# A helical minibinder against a PadR family regulator

A phenylalanine stands among alanines and a glycine on one helix of the target, a PadR family transcriptional regulator from Oceanicaulis. Its large ring and their small side chains form an uneven, nonpolar surface, with charged and polar residues farther along the helix.

Target sequence: MTDSEAKLDRQMRKGLLGLAALSALAGSPQHGYALAQSLHAVFGASIPEGTLYPLLSGFEAEGWVGTEWDTSRPGPARKVYKITESGREALQRLGTRFAHLADAIQEGF

Starting binder: MSSSSIFYWVYRIALMLLEGGGLIKSEEAKEVARKLREILKSGDDSEETRKEARRLFRRLVELIDEEQKS

Folding the sequences together gives this model.
């Protein structure tokens, strides 16, 4: 992979990481470690901690994601992220937009 | 990454977003999505299989657009 290819790959992953996180949370509420593992499976690479948690914080500020503390297990409570109705609506709009772009791009190949 | 890999990766992301957004609602849309997922899981990127994946994905988008107009 060239340096230019690596840069484009990072930019592409960063642009999609937030939407993928919202989608994973739409499937089920998750604590941060589980979410990072879900996203690793989607992108085929580790998700930097310094990238994921600022996105989640921003979603919380936008009202797209809520948080709760899970104390159902022994040990320290874990912060669980949950998509809100507003976040689900945002995911619907952006997911539709992405699907249309994907169709147009794939048609050209 | 090969162009075949890029095409299937894009479809995996699109399916994930559409499913997470609750946009795959009708029985036809669900069946089309299921068939597409099978192709993506197979990893078979023959020309014939890529063409079928593209056709299925286009059909899925059409079905979603039709439902959003109602």
């Amino acid at each position: 992979m060239t340096d230019s290819e690596a840069k484009l790959d990072r930019q592409m992953r960063k642009g999609l990481l937030g939407l993928a996180a919202l989608s994973a949370l739409a499937g089920s509420p998750q604590h941060g470690y589980a979410l990072a593992q879900s996203l690793h499976a989607v992108f085929g690479a580790s998700i930097p901690e310094g990238t994921l948690y600022p996105l989640l914080s921003g979603f919380e500020a936008e009202g797209w994601v809520g948080t709760e503390w899970d104390t159902s297990r022994p040990g320290p409570a874990r912060k669980v992220y949950k998509i809100t109705e507003s976040g689900r609506e945002a995911l619907q709009r952006l997911g539709t937009r992405f699907a249309h772009l994907a169709d147009a791009i794939q048609e050209g190949f | 990454m090969s162009s075949s890999s890029i095409f299937y990766w894009v479809y995996r992301i699109a399916l994930m977003l559409l499913e997470g957004g609750g946009l795959i609602k009708s029985e036809e849309a669900k069946e089309v999505a299921r068939k597409l997922r099978e192709i993506l899981k197979s990893g078979d990127d023959s020309e014939e299989t890529r063409k079928e994946a593209r056709r299925l994905f286009r059909r899925l988008v059409e079905l979603i657009d039709e439902e959003q107009k109602s």

Every structure and binding effect described here is predicted by computation, and none is measured. The 70-residue binder meets the target mainly through its first and third helices. Each mutant is built on and compared with the best design so far, called the template. All mutations are in the binder.

## The nonpolar face and its borders

The first mutant combines L17I, L18I, R54Q and R58E. Binder Leu17 rests against target Leu19, Gly95 and Phe98, and Leu18 against target Ala99. Arg54 grazes the target's Gln106 and Glu107, while Arg58 forms salt bridges with its Asp103 and Glu107. Swapped into the template, these mutations impair predicted binding. No reliable pose emerges, but placing a glutamate beside acidic target residues is a plausible liability.

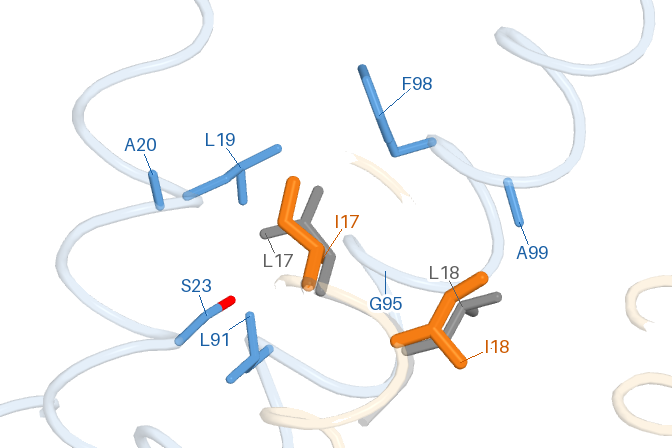
L17I and L18I near target Leu19, Phe98 and Ala99, with old side chains gray, new ones orange and target residues blue. Here and below, any dashes link polar atoms that lie close in one sampled model; some don't hold up in repeat predictions, and the text doesn't count them.

M16F replaces a methionine that lies against target Ala20 and Val42 and hydrogen-bonds through its backbone to target Ser23. The predicted effect is highly favorable, and this mutant becomes the template. Phe16 keeps those contacts and also packs against target Ser23 and Ala24, while binder Gly20 gains a backbone hydrogen bond to Ser23. A flat, rigid ring probably covers these small residues better than a flexible methionine does.

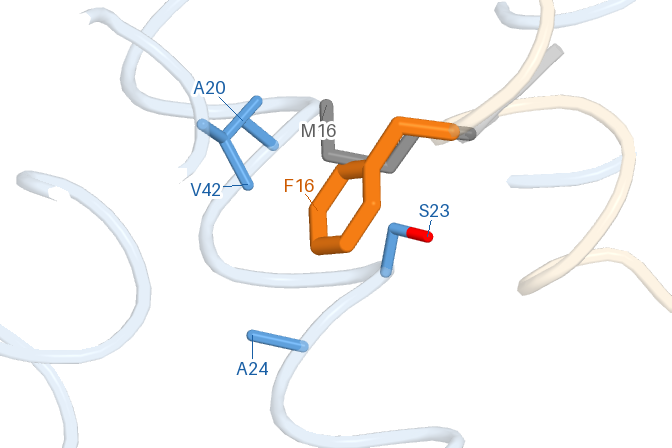
M16F beside target Ala20, Ser23, Ala24 and Val42.

Next come R12Q, F16L, R54S and D65E. Besides the ring at 16, they alter Arg12, which brushes target Val42, and Arg54 and Asp65, which hydrogen-bond to the target's Gln106 backbone and His100, respectively. With these mutations, the modelled interaction is badly undermined. No dependable pose remains; leucine may cover less surface than the ring, though the other mutations could also contribute.

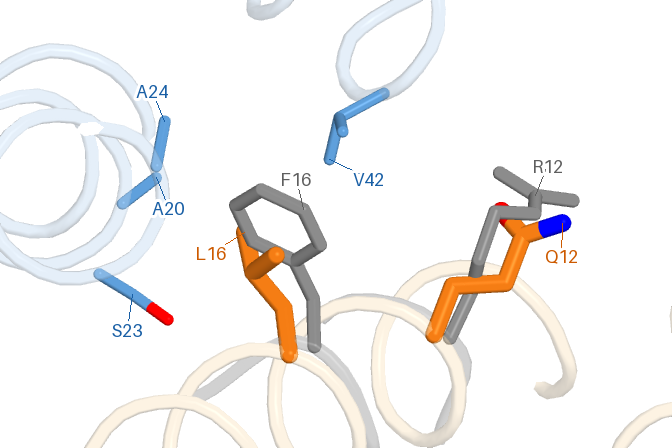
F16L and R12Q near target Ala20, Ser23 and Val42.

F57I changes a ring on the binder's third helix that sits against target Ala99, Ala102 and Asp103. Incorporating it is expected to reduce affinity sharply. Ile57 only skims Asp103, and new packing by binder Arg12 and Ala14 does not compensate. The shorter, branched side chain apparently cannot reach across the alanines.

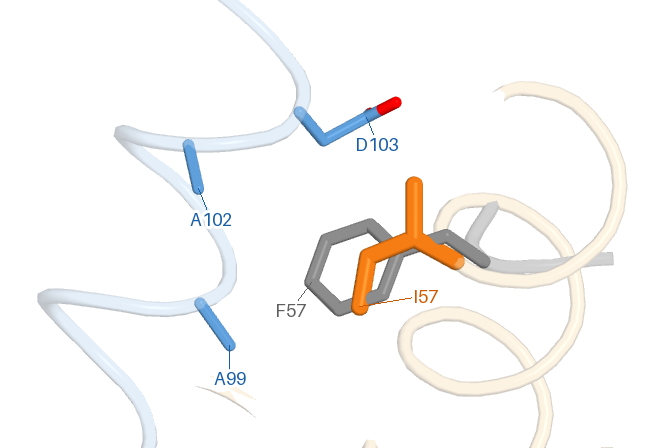
F57I opposite target Ala99, Ala102 and Asp103.

I6A, I13T, F16G and R54F are made together. Binder Ile6 has no lasting contact, Ile13 touches target Phe43 and Phe98, Phe16 covers the patch around target Ala20, and Arg54 bonds to the target backbone. This binder falls far short of the template in the predictions and has no convincing pose. Removing a ring and making Ile13 smaller and more polar probably strips away nonpolar packing.

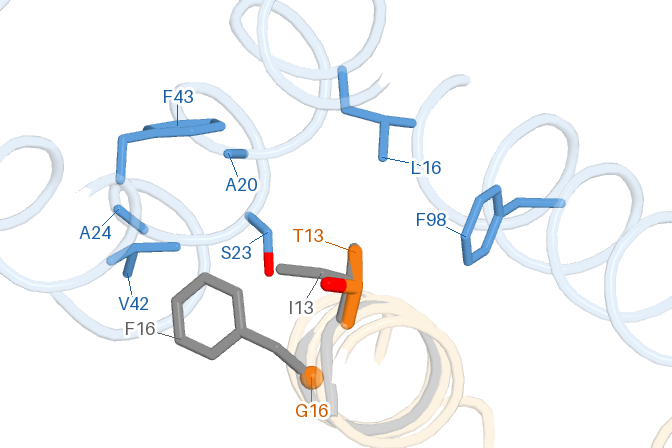
F16G and I13T near target Ala20, Val42, Phe43 and Phe98.

F7Q and W9F alter the start of the first helix. Phe7 packs against target Gln106 and makes a backbone hydrogen bond with it; Trp9 touches target Arg13, Leu16 and Phe43. If both are made, binding is predicted to be better, so the template takes both. Gln7 now meets target Phe109, and Phe9 retains Arg13 and Phe43. Binder Tyr11 and Arg58 gain hydrogen bonds to the target's Gln106 and Asp103 backbone, respectively, while binder Val61 leaves target His100. The binder may seat itself better, but neither mutation can be credited alone.

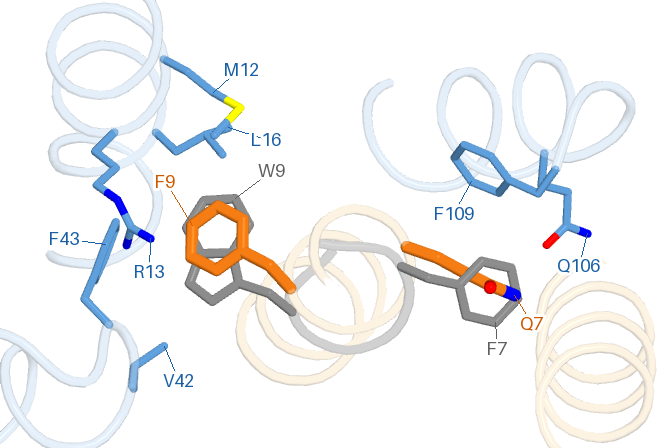
W9F and F7Q among target Arg13, Phe43, Gln106 and Phe109.

## Around the target's Ser23 and Gln106

Q7E, Y11F, F16W and R54Y follow. Binder Gln7 touches target Phe109, Tyr11 and Arg54 hydrogen-bond with target Gln106, and Phe16 lies beside target Ser23. Introduced into the template, the set severely weakens computed binding, leaving no trustworthy pose. Tryptophan may be too bulky here, although the mutant also adds a negative charge and alters polar contacts.

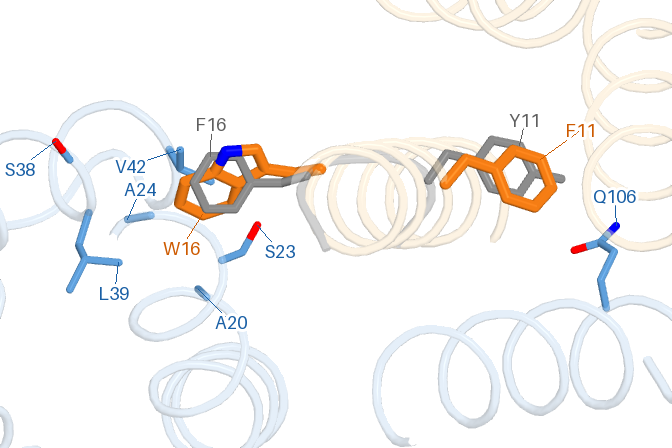
F16W and Y11F near target Ser23, Val42 and Gln106.

Another mutant carries F9Y, F16Y, G21L and F57L. The three phenylalanines contact the target around Phe43, Ala20 and Ala99, respectively, and Gly21 makes a backbone hydrogen bond to target Gln92. The prediction for this combination is strongly unfavorable. Without a credible pose the cause is uncertain: added hydroxyls, a lost ring and new bulk at 21 are all candidates.

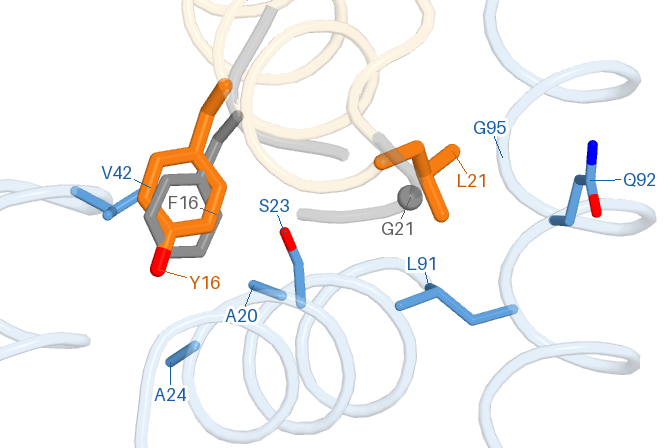
F16Y and G21L near target Ala20, Ser23, Leu91 and Gln92.

L17N puts an amide in place of the leucine that touches target Leu19, Gly95 and Phe98. Because of it, the predicted interaction is greatly weakened. Asn17 keeps Leu19 and hydrogen-bonds to target Ser23, but loses Gly95 and Phe98, and the backbone bonds from binder Phe16 and Gly20 to Ser23 disappear. A new hydrogen bond seems poor compensation when it displaces existing ones and costs nonpolar packing.

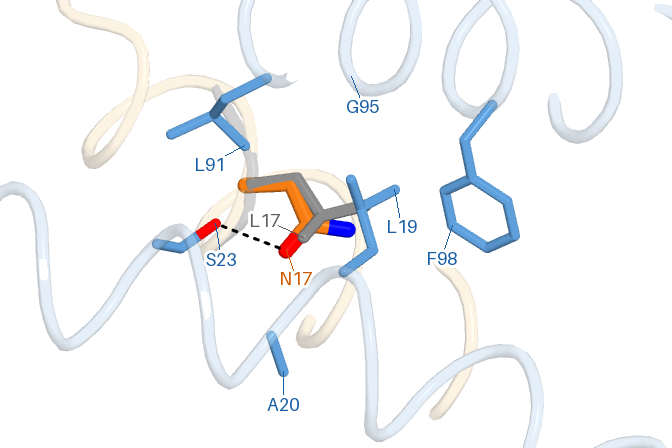
L17N among target Leu19, Ser23, Gly95 and Phe98.

Y11L removes the tyrosine that hydrogen-bonds to target Gln106. Incorporating it is expected to leave affinity about the same, and the template keeps Tyr11. Leu11 makes only glancing contact with Gln106, and binder Arg58 loses its bond to the target's Asp103 backbone. These bonds probably add little, as is common where water can supply replacement partners.

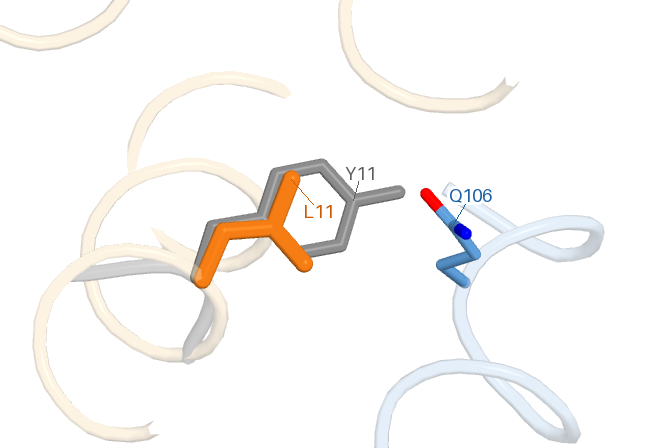
Y11L beside target Gln106.

Y11L returns with F57N, R58Q and Q68A. Besides the Tyr11 bond, this affects Phe57 over the target's alanines, the Arg58 salt bridges to target Asp103 and Glu107, and Gln68, which grazes target Thr96. The resulting binder is predicted to perform far worse than the template. Leu11 packs against target Gln106, but Asn57 scarcely reaches the target, Gln58 touches Asp103 without a salt bridge, and Ala68 has no stable contact. Since Y11L alone is neutral, the losses at 57 and 58 are the likeliest causes.

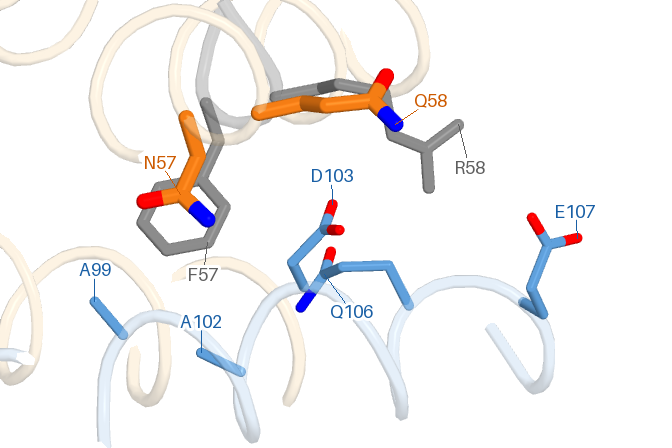
F57N and R58Q facing target Ala99, Asp103 and Glu107.

## From the target's Phe43 to His100

F9Q, R12F, F16N and F57N replace the rings resting on target Phe43, Ala20 and Ala99, along with an arginine bonded to the target's Val42 backbone. If these are made, predicted binding is much poorer. No clear pose is found, plausibly because polar amides suit these nonpolar surfaces badly.

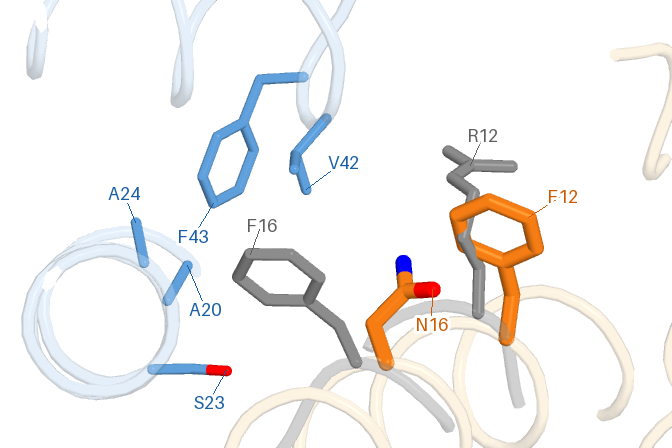
F16N and R12F near target Ala20, Val42 and Phe43.

The next set is Y11F, I13A, F57A and D65E. Tyr11 and Asp65 hydrogen-bond to target Gln106 and His100, respectively; Ile13 touches target Leu16, Phe43 and Phe98; and Phe57 covers target Ala99 and Ala102. Placed in the template, the mutations greatly impair modelled binding, and the pose is unresolved. Alanines at 13 and 57 would probably leave gaps on both binding helices.

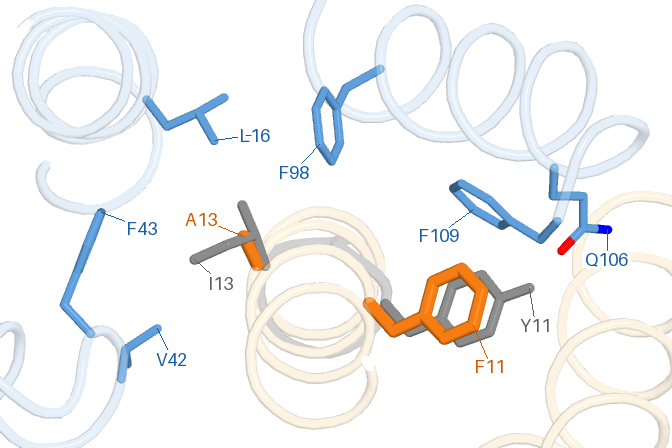
I13A and Y11F, laid onto the template's pose, near target Phe43, Phe98 and Gln106.

L18E changes the leucine that leans on target Ala99. Its computed effect is highly unfavorable. Glu18 hardly meets Ala99, and a hydrogen bond gained between binder Gln68 and target Thr96 does not make up for it. A carboxylate is costly to remove from water, and an alanine methyl offers it no partner.

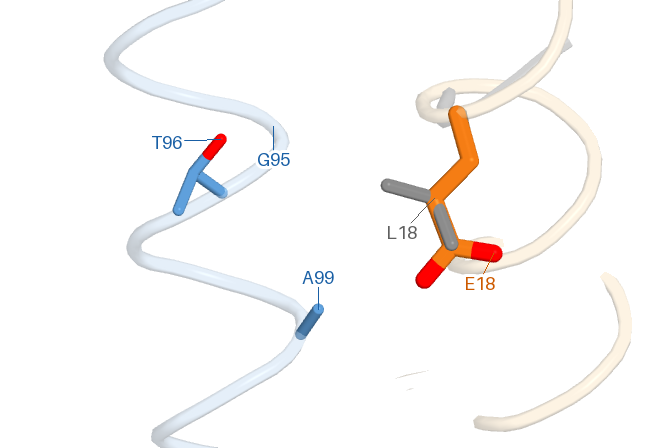
L18E near target Gly95, Thr96 and Ala99.

F16Y, G20Q, F57R and D65L arrive together. Binder Phe16 and Gly20 make backbone bonds to target Ser23, Phe57 lies over target Ala99, and Asp65 bonds to target His100. Owing to these mutations, the predicted interaction is seriously undermined, with no well-defined pose. Arginine might seem a match for nearby target Asp103, but it probably replaces the ring's packing poorly; the other mutations prevent a firm conclusion.

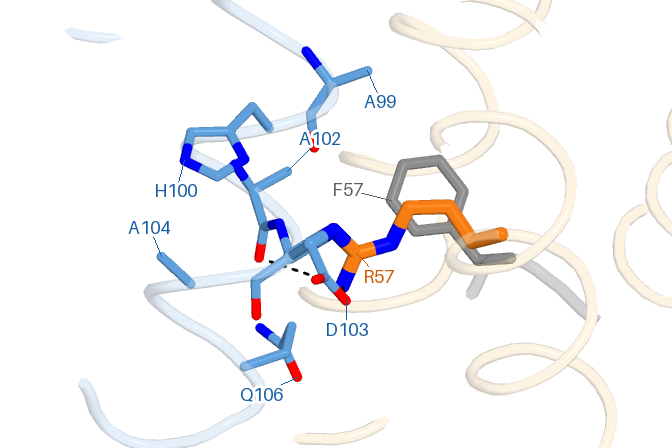
F57R near target Ala99, Ala102 and Asp103.

## Near the target's Leu91 and Phe98

V10A and G20L shrink one residue and enlarge another. Val10 touches target Phe98 and Ala102, and Gly20 bonds to target Ser23. Incorporating the pair is predicted to lower affinity greatly. No pose is reliable enough to tell whether alanine leaves a gap, leucine crowds the target, or both.

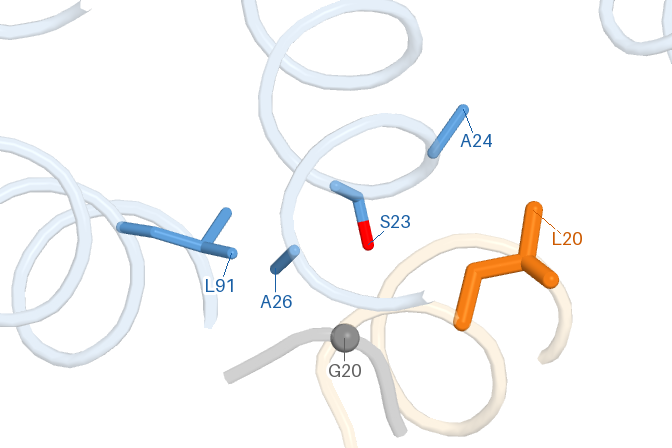
G20L near target Ser23, Ala24, Ala26 and Leu91.

L17I and G21A alter the leucine on target Leu19, Gly95 and Phe98 and the glycine bonded to target Gln92. This binder performs like the template in the predictions and is not carried forward. Ile17 keeps Leu19 and Phe98, and Ala21 reaches target Leu91, but binder Val10 and Ile13 lose Phe98. Both mutations may be tolerated, or their effects may cancel.

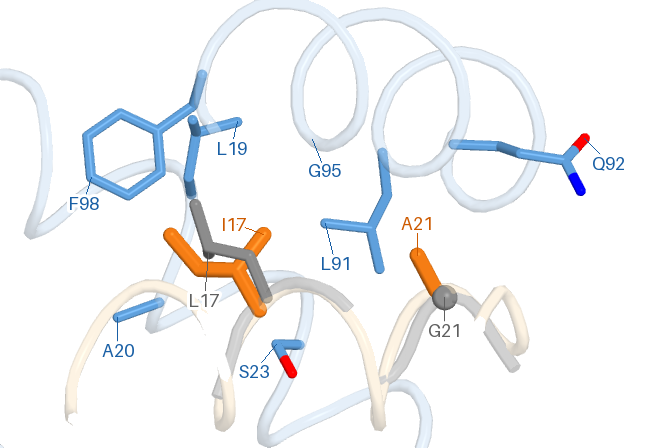
L17I and G21A near target Leu19, Leu91, Gln92 and Phe98.

L17F and D65S change that same leucine and the aspartate bonded to target His100. If both are made, binding is expected to be far poorer. The pose is indeterminate, so crowding by the new ring and loss of the histidine contact both remain possible explanations.

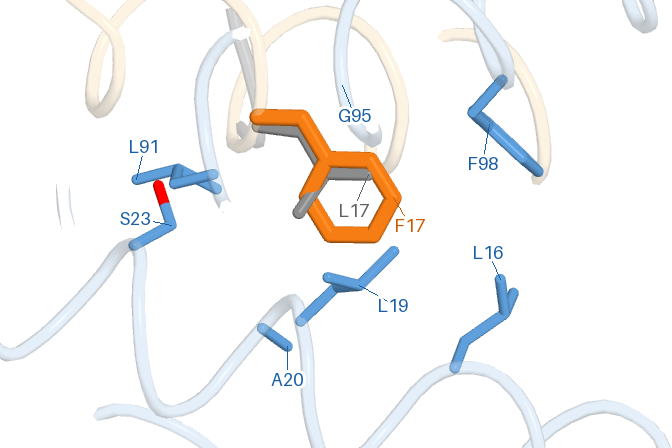
L17F among target Leu19, Gly95 and Phe98.

S3K, Y11Q, G21A and L40I are combined. Ser3 and Leu40 have no persistent target contacts, while Tyr11 and Gly21 hydrogen-bond to target Gln106 and Gln92, respectively. Swapped in, the set boosts predicted binding and becomes the template. Gln11 preserves the Gln106 bond, Ala21 packs against target Leu91 and Gln92, and binder Val61 regains target His100. Lys3 and Ile40 still make no lasting contact. Alanine adds packing and favors helices, which may help, but no mutant tests it alone.

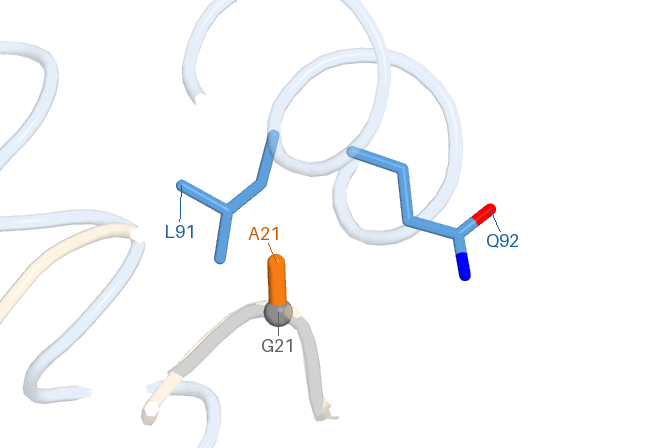
G21A beside target Leu91 and Gln92.

## What the target asks of a binder

The best design carries S3K, F7Q, W9F, Y11Q, M16F, G21A and L40I. It is predicted to bind far better than the starting binder, with a confidently modelled interface.

Final binder: MSKSSIQYFVQRIALFLLEGAGLIKSEEAKEVARKLREIIKSGDDSEETRKEARRLFRRLVELIDEEQKS

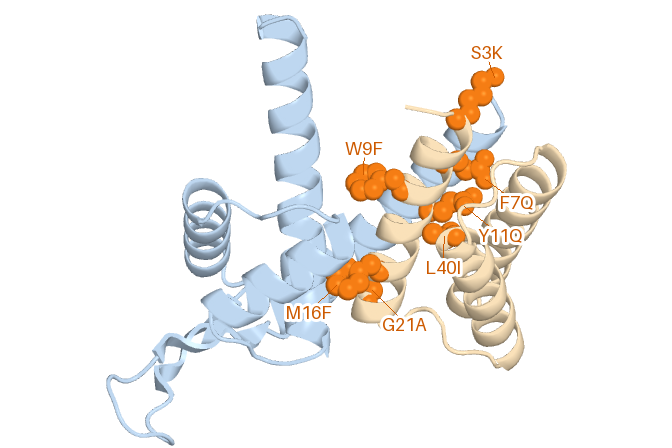
The final complex, with the target pale blue, the binder pale orange and side chains that differ from the start as orange spheres.

The predictions favor phenylalanine at binder positions 16 and 57, covering the target's Ala20–Ala24 and Ala99–Ala102 patches. They also favor aliphatic side chains at 17 and 18, against target Phe98 and Ala99. Single mutations support each of these choices. Binder Phe9, Val10, Ile13 and Ala14 extend the nonpolar face across target Phe43 and Phe98, though their individual contributions are untested.

Evidence from combined mutations suggests keeping binder positions 20 and 21 small, Arg58 opposite target Asp103 and Glu107, and Asp65 beside target His100. Position 11 is more forgiving, accommodating tyrosine, leucine or glutamine.

The clearest things to avoid are a polar or charged side chain at 17 or 18 and a shorter one at 57. Every mutant that replaces Phe16 also fares much worse, even with another aromatic, although each carries other mutations. Overall, the predictions favor preserving well-fitted nonpolar packing over trading it for a new hydrogen bond.